The starting design was a 92-residue helical minibinder, modelled against a reductase C-terminal domain-containing protein from Nocardia.

Target: MKRLPTDTGARGEDIRTTEHDGITATWFARDGVIRVVGVRDTDDAETLFDGAPSLGECFDRMPRKLWDRVRFQHRDERVSEGARSPN

Starting binder: QSLLEELEEESRKYLKIMKKIIKKIKKILDENGLKDKSKKLEKRGDALIKERGKSNIDYNDLEMILHLARKNLKPPLRAKVRKAYKKVVKSN

Predicted complex (target, then binder):
């Protein structure tokens, strides 16, 4: 195995990562809702969240700046998709 | 820039929804003797609005408010708060 199988809760959605100050959130979006798979500190084991809770439910489970970065990254992706390509 | 205007309009919509959610949840918490939690929730909403302004509120902020409101509540009250939240979201 390349890595231990983990039930992310994702069902075909693209898995995203967002990093701030050495802490990484792994997440996906389903039906307009950000779902968090886990959070990993650079030097620690990954904390996996049971049931892929929404980003809002994770507010007190990750640093505030990381939480905001996940939110902004998703918003930026929505804006870029709506703009299509810059031609 | 219609996409950015759509996101800003969406933010104003979520702001109105968030205020309604906080008002309803605050009433439920007050009715159940949880005035300290009710005040903290209201202050969190006010602080969020001040920090982000009226153009940077989204669905994640609504879910965050719900999460904080339900934290450490006993199951019947947790369900009542979630039901009130969903009713406001569905009607808006």
């Amino acid at each position: 195995m390349k890595r231990l199988p983990t039930d992310t809760g994702a069902r075909g959605e693209d898995i995203r990562t967002t990093e701030h100050d050495g802490i990484t959130a792994t997440w996906f979006a389903r039906d307009g809702v950000i779902r968090v798979v886990g959070v990993r500190d650079t030097d620690d084991a990954e904390t996996l969240f049971d049931g892929a809770p929404s980003l809002g439910e994770c507010f007190d489970r990750m640093p505030r700046k990381l939480w905001d970065r996940v939110r902004f990254q998703h918003r930026d992706e929505r804006v870029s998709e709506g703009a299509r390509s810059p031609n | 820039q219609s996409l950015l205007e759509e996101l800003e309009e969406e933010s104003r919509k979520y702001l109105k929804i968030m205020k309604k959610i906080i008002k309803k949840i605050k009433k439920i918490l007050d009715e159940n003797g949880l005035k300290d939690k009710s005040k903290k929730l209201e202050k969190r909403g006010d602080a969020l609005i001040k920090e982000r302004g009226k153009s940077n509120i989204d669905y994640n902020d609504l879910e965050m408010i719900l999460h904080l409101a339900r934290k450490n509540l006993k199951p019947p009250l947790r369900a009542k708060v979630r039901k009130a939240y969903k009713k406001v979201v569905k009607s808006n």

The binder's third helix lay against target Phe59 and Trp67, with the preceding loop beside target Arg71 and Arg75. Its first helix reached target Arg78 and Val79. All structures and outcomes here were computed, with nothing measured in a lab. Mutations always refer to the binder.

## Step 1: positions 10 and 63

The predicted verdict on p.Glu10Arg + p.Glu63Pro was a large setback. Glu10 had formed a salt bridge with target Arg78, and Glu63 a hydrogen bond with target Ser54. No reliable pose emerged, perhaps because arginine repelled arginine or proline disrupted the third helix.

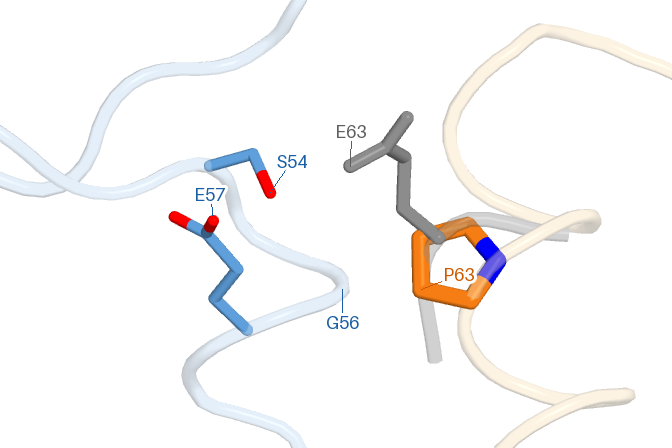
p.Glu63Pro near target Ser54, Gly56 and Glu57, with the old side chain gray, the new one orange and target residues blue. Each close-up shows one of several predicted models, with close polar atoms joined by dashes; the discussion ignores those that don't recur across predictions.

## Step 2: positions 48 and 56

Predicted binding after p.Leu48Glu + p.Asn56Asp improved greatly, making this the baseline. Position 48, previously without a steady contact, took over from Glu51 in pairing with target Arg64. In the loop, Asp56 turned a hydrogen bond with target Arg75 into a salt bridge and added a backbone hydrogen bond to target Arg71. Both acids plausibly suited this arginine-rich surface.

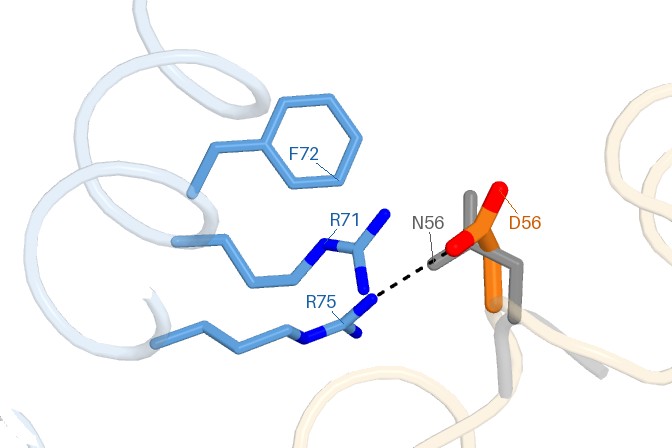
p.Asn56Asp beside target Arg71, Phe72 and Arg75.

## Step 3: positions 44 and 56

The p.Arg44Tyr + p.Asp56Asn variant was expected to bind far less strongly than the baseline. Arg44 had rested against target Phe59, despite the like charge of target Arg64 nearby, whereas Tyr44 found no steady partner. Asn56 reduced the salt bridge with target Arg75 to a hydrogen bond.

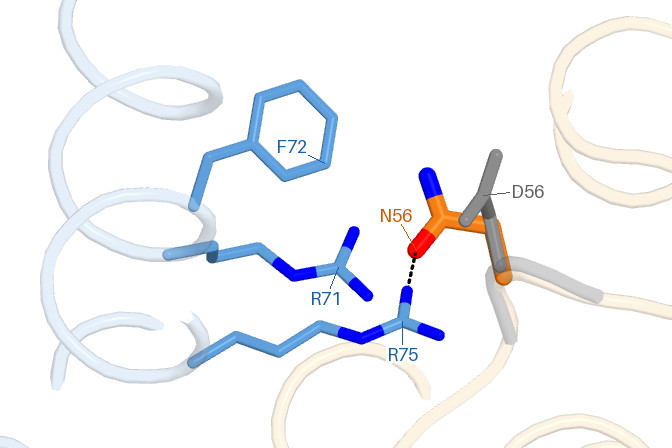
p.Asp56Asn with target Arg71, Phe72 and Arg75.

## Step 4: positions 10 and 56

In a word, the prediction for p.Glu10Leu + p.Asp56Asn was worse. The salt bridges to target Arg78 and Arg75 both disappeared, and Leu10 made no replacement contact. Two losses involving Asn56 suggested that the charge there mattered.

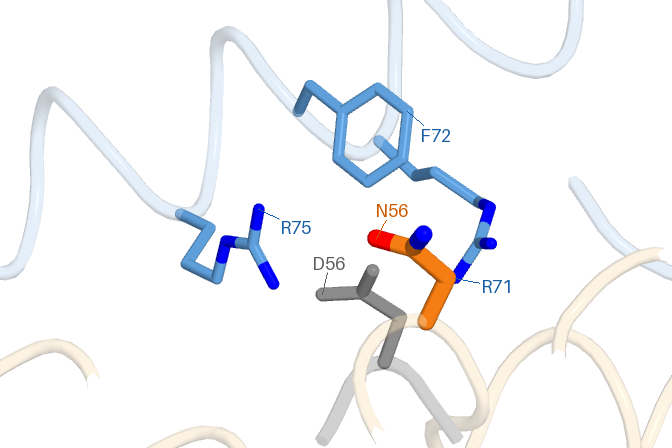
p.Asp56Asn near target Arg71, Phe72 and Arg75.

## Step 5: positions 61 and 91

For p.Asp61Leu + p.Ser91Ala, the computed result was a neutral change, and the baseline stayed. Asp61 had only grazed target Trp67 and Arg71, while leucine packed against both, without an overall gain. Position 91 had no steady target contact either way.

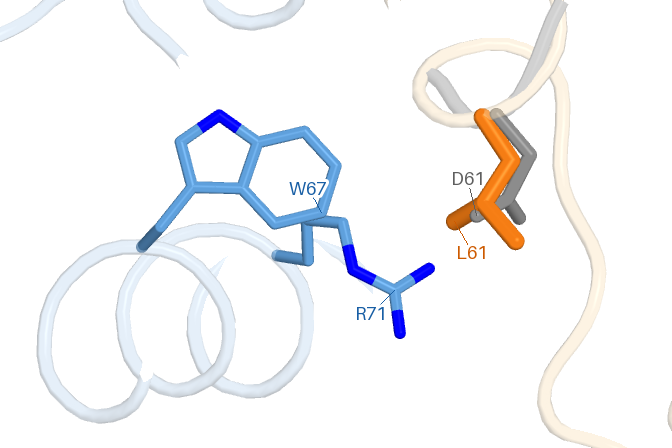
p.Asp61Leu beside target Trp67 and Arg71.

## Step 6: positions 51 and 61

Modelled binding after p.Glu51Tyr + p.Asp61Leu improved, and both mutations joined the baseline. Leu61 again met target Trp67 and Arg71, whose ring and long carbon chain offer leucine a suitable surface. The first helix also gained packing, against target Val79 and Ala83. Neither Glu51 nor Tyr51 held a steady contact, so the difference from step 5 was not clearly explained.

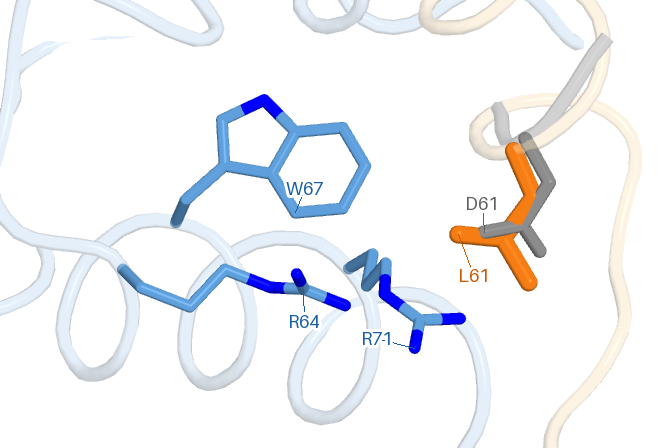
p.Asp61Leu among target Arg64, Trp67 and Arg71.

## Step 7: positions 77 and 89

The p.Leu77Asp + p.Val89Ile variant appeared in the prediction to bind far more weakly, with no dependable pose. Neither original residue, both in the fourth helix, had steadily touched the target. Swapping leucine for a charge may have unsettled the binder's own fold.

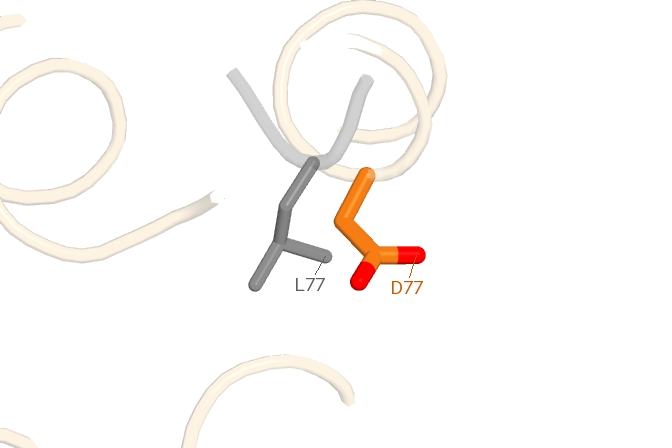
p.Leu77Asp overlaid on the earlier pose, with no target residue close enough to draw.

## Step 8: positions 59 and 71

Put briefly, p.Tyr59Lys + p.Lys71Val was predicted to be much worse. Lys59 still leaned on target Val33, as the tyrosine had. Val71, however, could not keep the lysine's salt bridge to target Asp60, and binder His67 lost its hydrogen bond to the same residue. Leaving that acid unpartnered probably contributed.

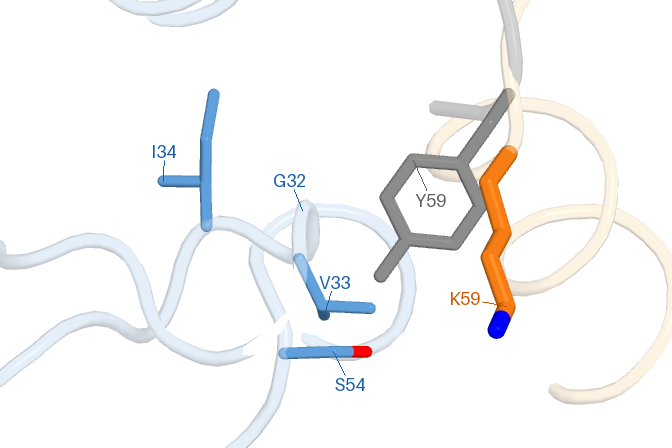
p.Tyr59Lys near target Gly32, Val33, Ile34 and Ser54.

## Step 9: positions 26 and 63

The computed outcome of p.Lys26Arg + p.Glu63Tyr was a major setback. Lys26 had lacked a steady target contact, and Glu63 had only brushed target Ser54 and Gly56. A bulky ring might have crowded that spot, but the variant had no trustworthy pose to show it.

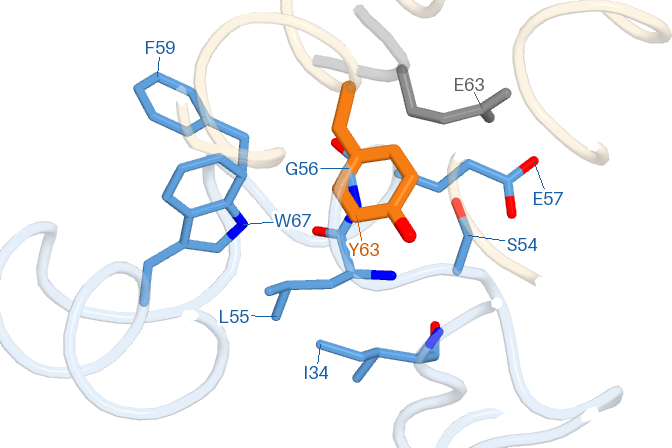
p.Glu63Tyr overlaid on the earlier pose, near target Ser54, Gly56 and Glu57.

## Step 10: positions 52 and 64

Predicted binding after p.Arg52Tyr + p.Met64Leu deteriorated sharply. Arg52 had paired with target Asp68 while sitting near target Arg64 and Arg71. Tyr52 traded that salt bridge for hydrogen bonds to target Arg64 and Asp68, plus packing that reached target Phe72. Leu64 kept methionine's partners, target Phe59 and Trp67, but binder Arg44 and Leu68 both came away from that phenylalanine. Loosening this patch may have outweighed the new contacts.

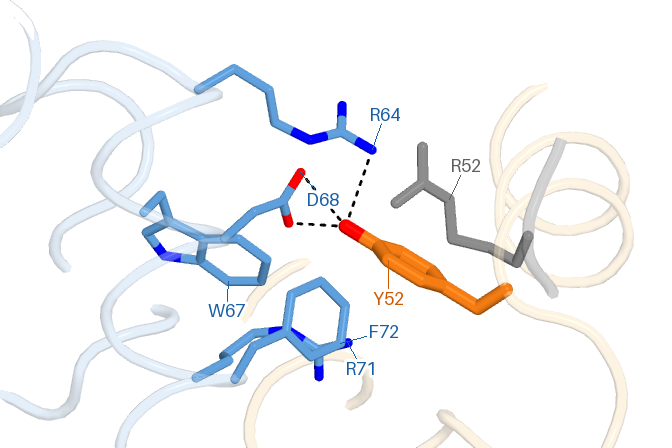
p.Arg52Tyr among target Arg64, Trp67, Asp68, Arg71 and Phe72.

## Step 11: positions 55 and 64

The p.Ser55Asp + p.Met64Leu variant was expected to bind much less strongly and could not be placed with confidence. Ser55 had made a backbone hydrogen bond to target Arg75. The repeated loss with Leu64 hinted that flexible methionine fitted target Phe59 and Trp67 better than a branched chain.

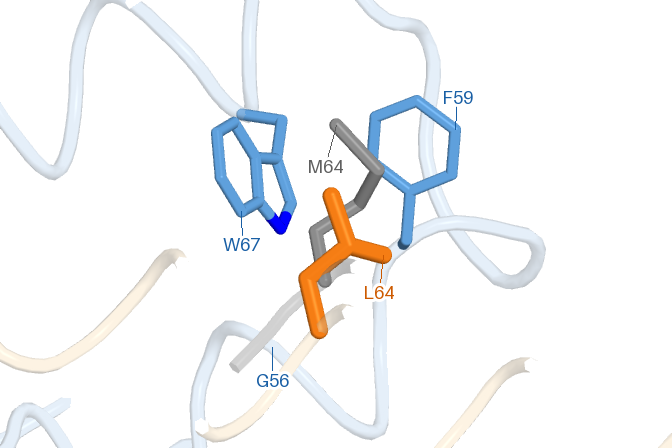
p.Met64Leu beside target Gly56, Phe59 and Trp67.

## Step 12: positions 38 and 63

One word covered the prediction for p.Ser38Ala + p.Glu63Tyr: worse. Position 38 had no steady contact before or after. Tyr63 packed against target Val33 and Ser54, but binder Leu3, Leu7 and Leu61 each lost a contact. The ring may have fitted only by shifting the binder.

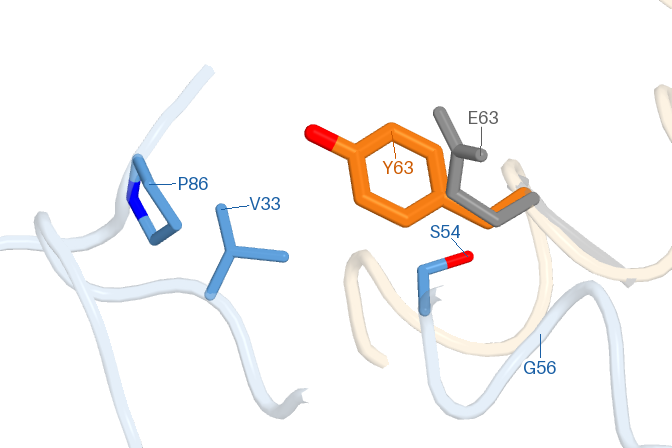
p.Glu63Tyr near target Val33, Ser54, Gly56 and Pro86.

## Step 13: positions 55 and 60

The modelled result of p.Ser55Tyr + p.Asn60Val was a setback. Val60 preserved asparagine's packing with target Leu55, Trp67 and Arg71. Tyr55 merely skimmed target Arg75, losing the backbone hydrogen bond, and binder Arg44 left target Phe59. The loop may have needed serine to hold its shape.

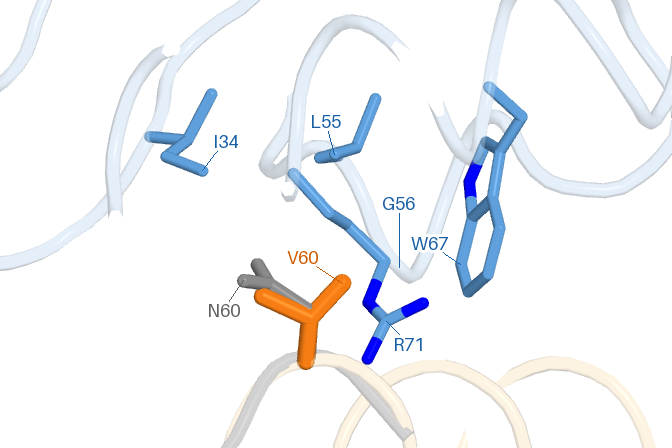
p.Asn60Val among target Ile34, Leu55, Gly56, Trp67 and Arg71.

## Step 14: positions 10 and 64

Computed binding after p.Glu10Gln + p.Met64His fell steeply, leaving no reliable pose. Glutamine removed the charge that had paired with target Arg78. Histidine put a rigid, polar ring where methionine had met target Phe59 and Trp67. Either could have been costly.

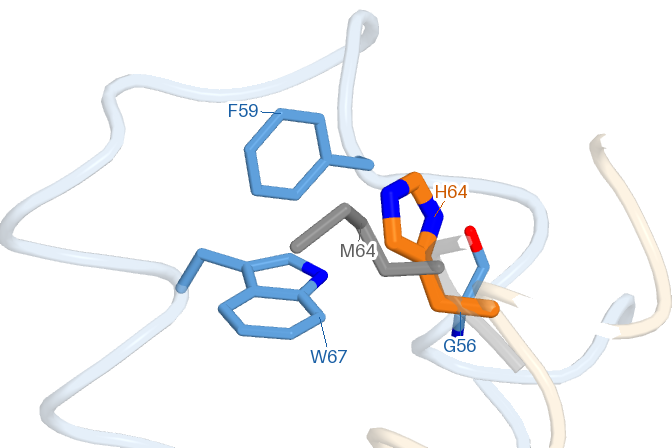
p.Met64His beside target Gly56, Phe59 and Trp67.

## Step 15: positions 48 and 59

The p.Glu48Asp + p.Tyr59Phe variant was predicted to bind far more weakly, and its placement was uncertain. The shorter acid may have fallen short of target Arg64. Phenylalanine lacked the hydroxyl of Tyr59, which had sat against target Val33, though the old contacts hardly explained so large a drop.

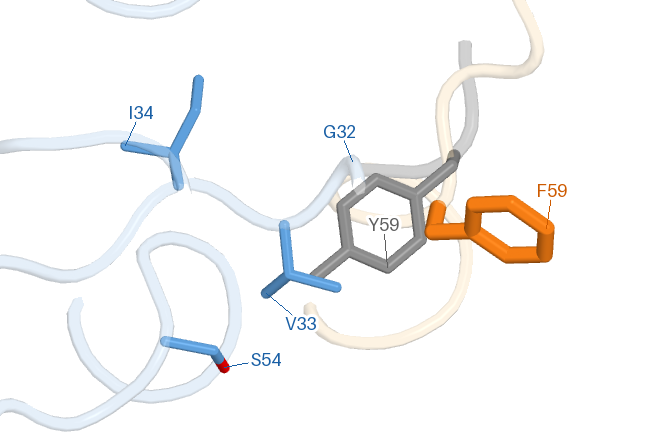
p.Tyr59Phe near target Gly32, Val33, Ile34 and Ser54.

## Step 16: positions 48 and 63

In short, p.Glu48Ile + p.Glu63Phe was computed to be much worse, without a credible pose. Isoleucine could not form the salt bridge to target Arg64, and phenylalanine added bulk where Glu63 had lightly touched target Ser54 and Gly56.

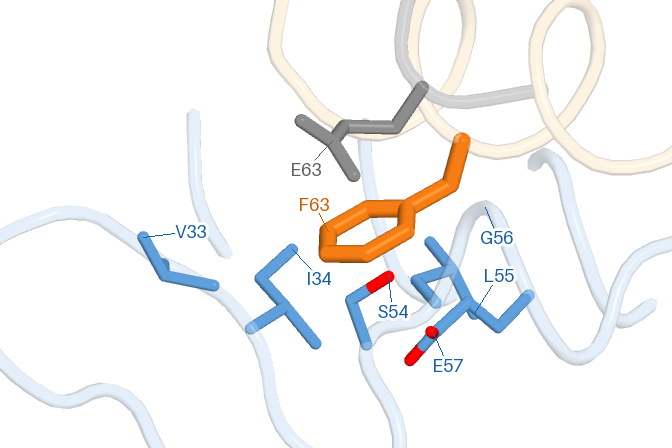
p.Glu63Phe overlaid on the earlier pose, near target Val33, Ser54 and Gly56.

## The resulting design

The best design came from step 6 and carried p.Leu48Glu + p.Glu51Tyr + p.Asn56Asp + p.Asp61Leu. Its interface was confidently modelled, and its predicted binding was far better than the start's.

Final binder: QSLLEELEEESRKYLKIMKKIIKKIKKILDENGLKDKSKKLEKRGDAEIKYRGKSDIDYNLLEMILHLARKNLKPPLRAKVRKAYKKVVKSN

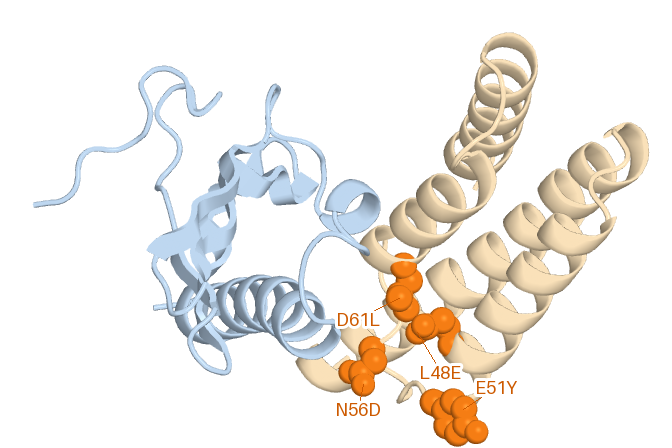
The whole final complex, with the target pale blue, the binder pale orange and side chains that differ from the start as orange spheres.

Because mutations came in pairs, individual preferences remained inferences. The predictions favored binder acids facing the target's arginines: Glu48 for Arg64, Asp56 for Arg75, Glu10 for Arg78 and the untested Asp58 for Arg71. Binder Arg52 and Lys71 answered target Asp68 and Asp60.

They also favored close packing around target Phe59 and Trp67, supplied by flexible Met64, nonpolar Leu61 and Leu68, and Arg44 and Asn60. Binder Tyr59 covered target Val33, while Leu3 and Leu7 held the patch around target Val79.

The changes to avoid, on these predictions, were removing the paired charges, shortening Glu48, replacing Met64 or the small Ser55, and putting proline or an aromatic ring at binder position 63.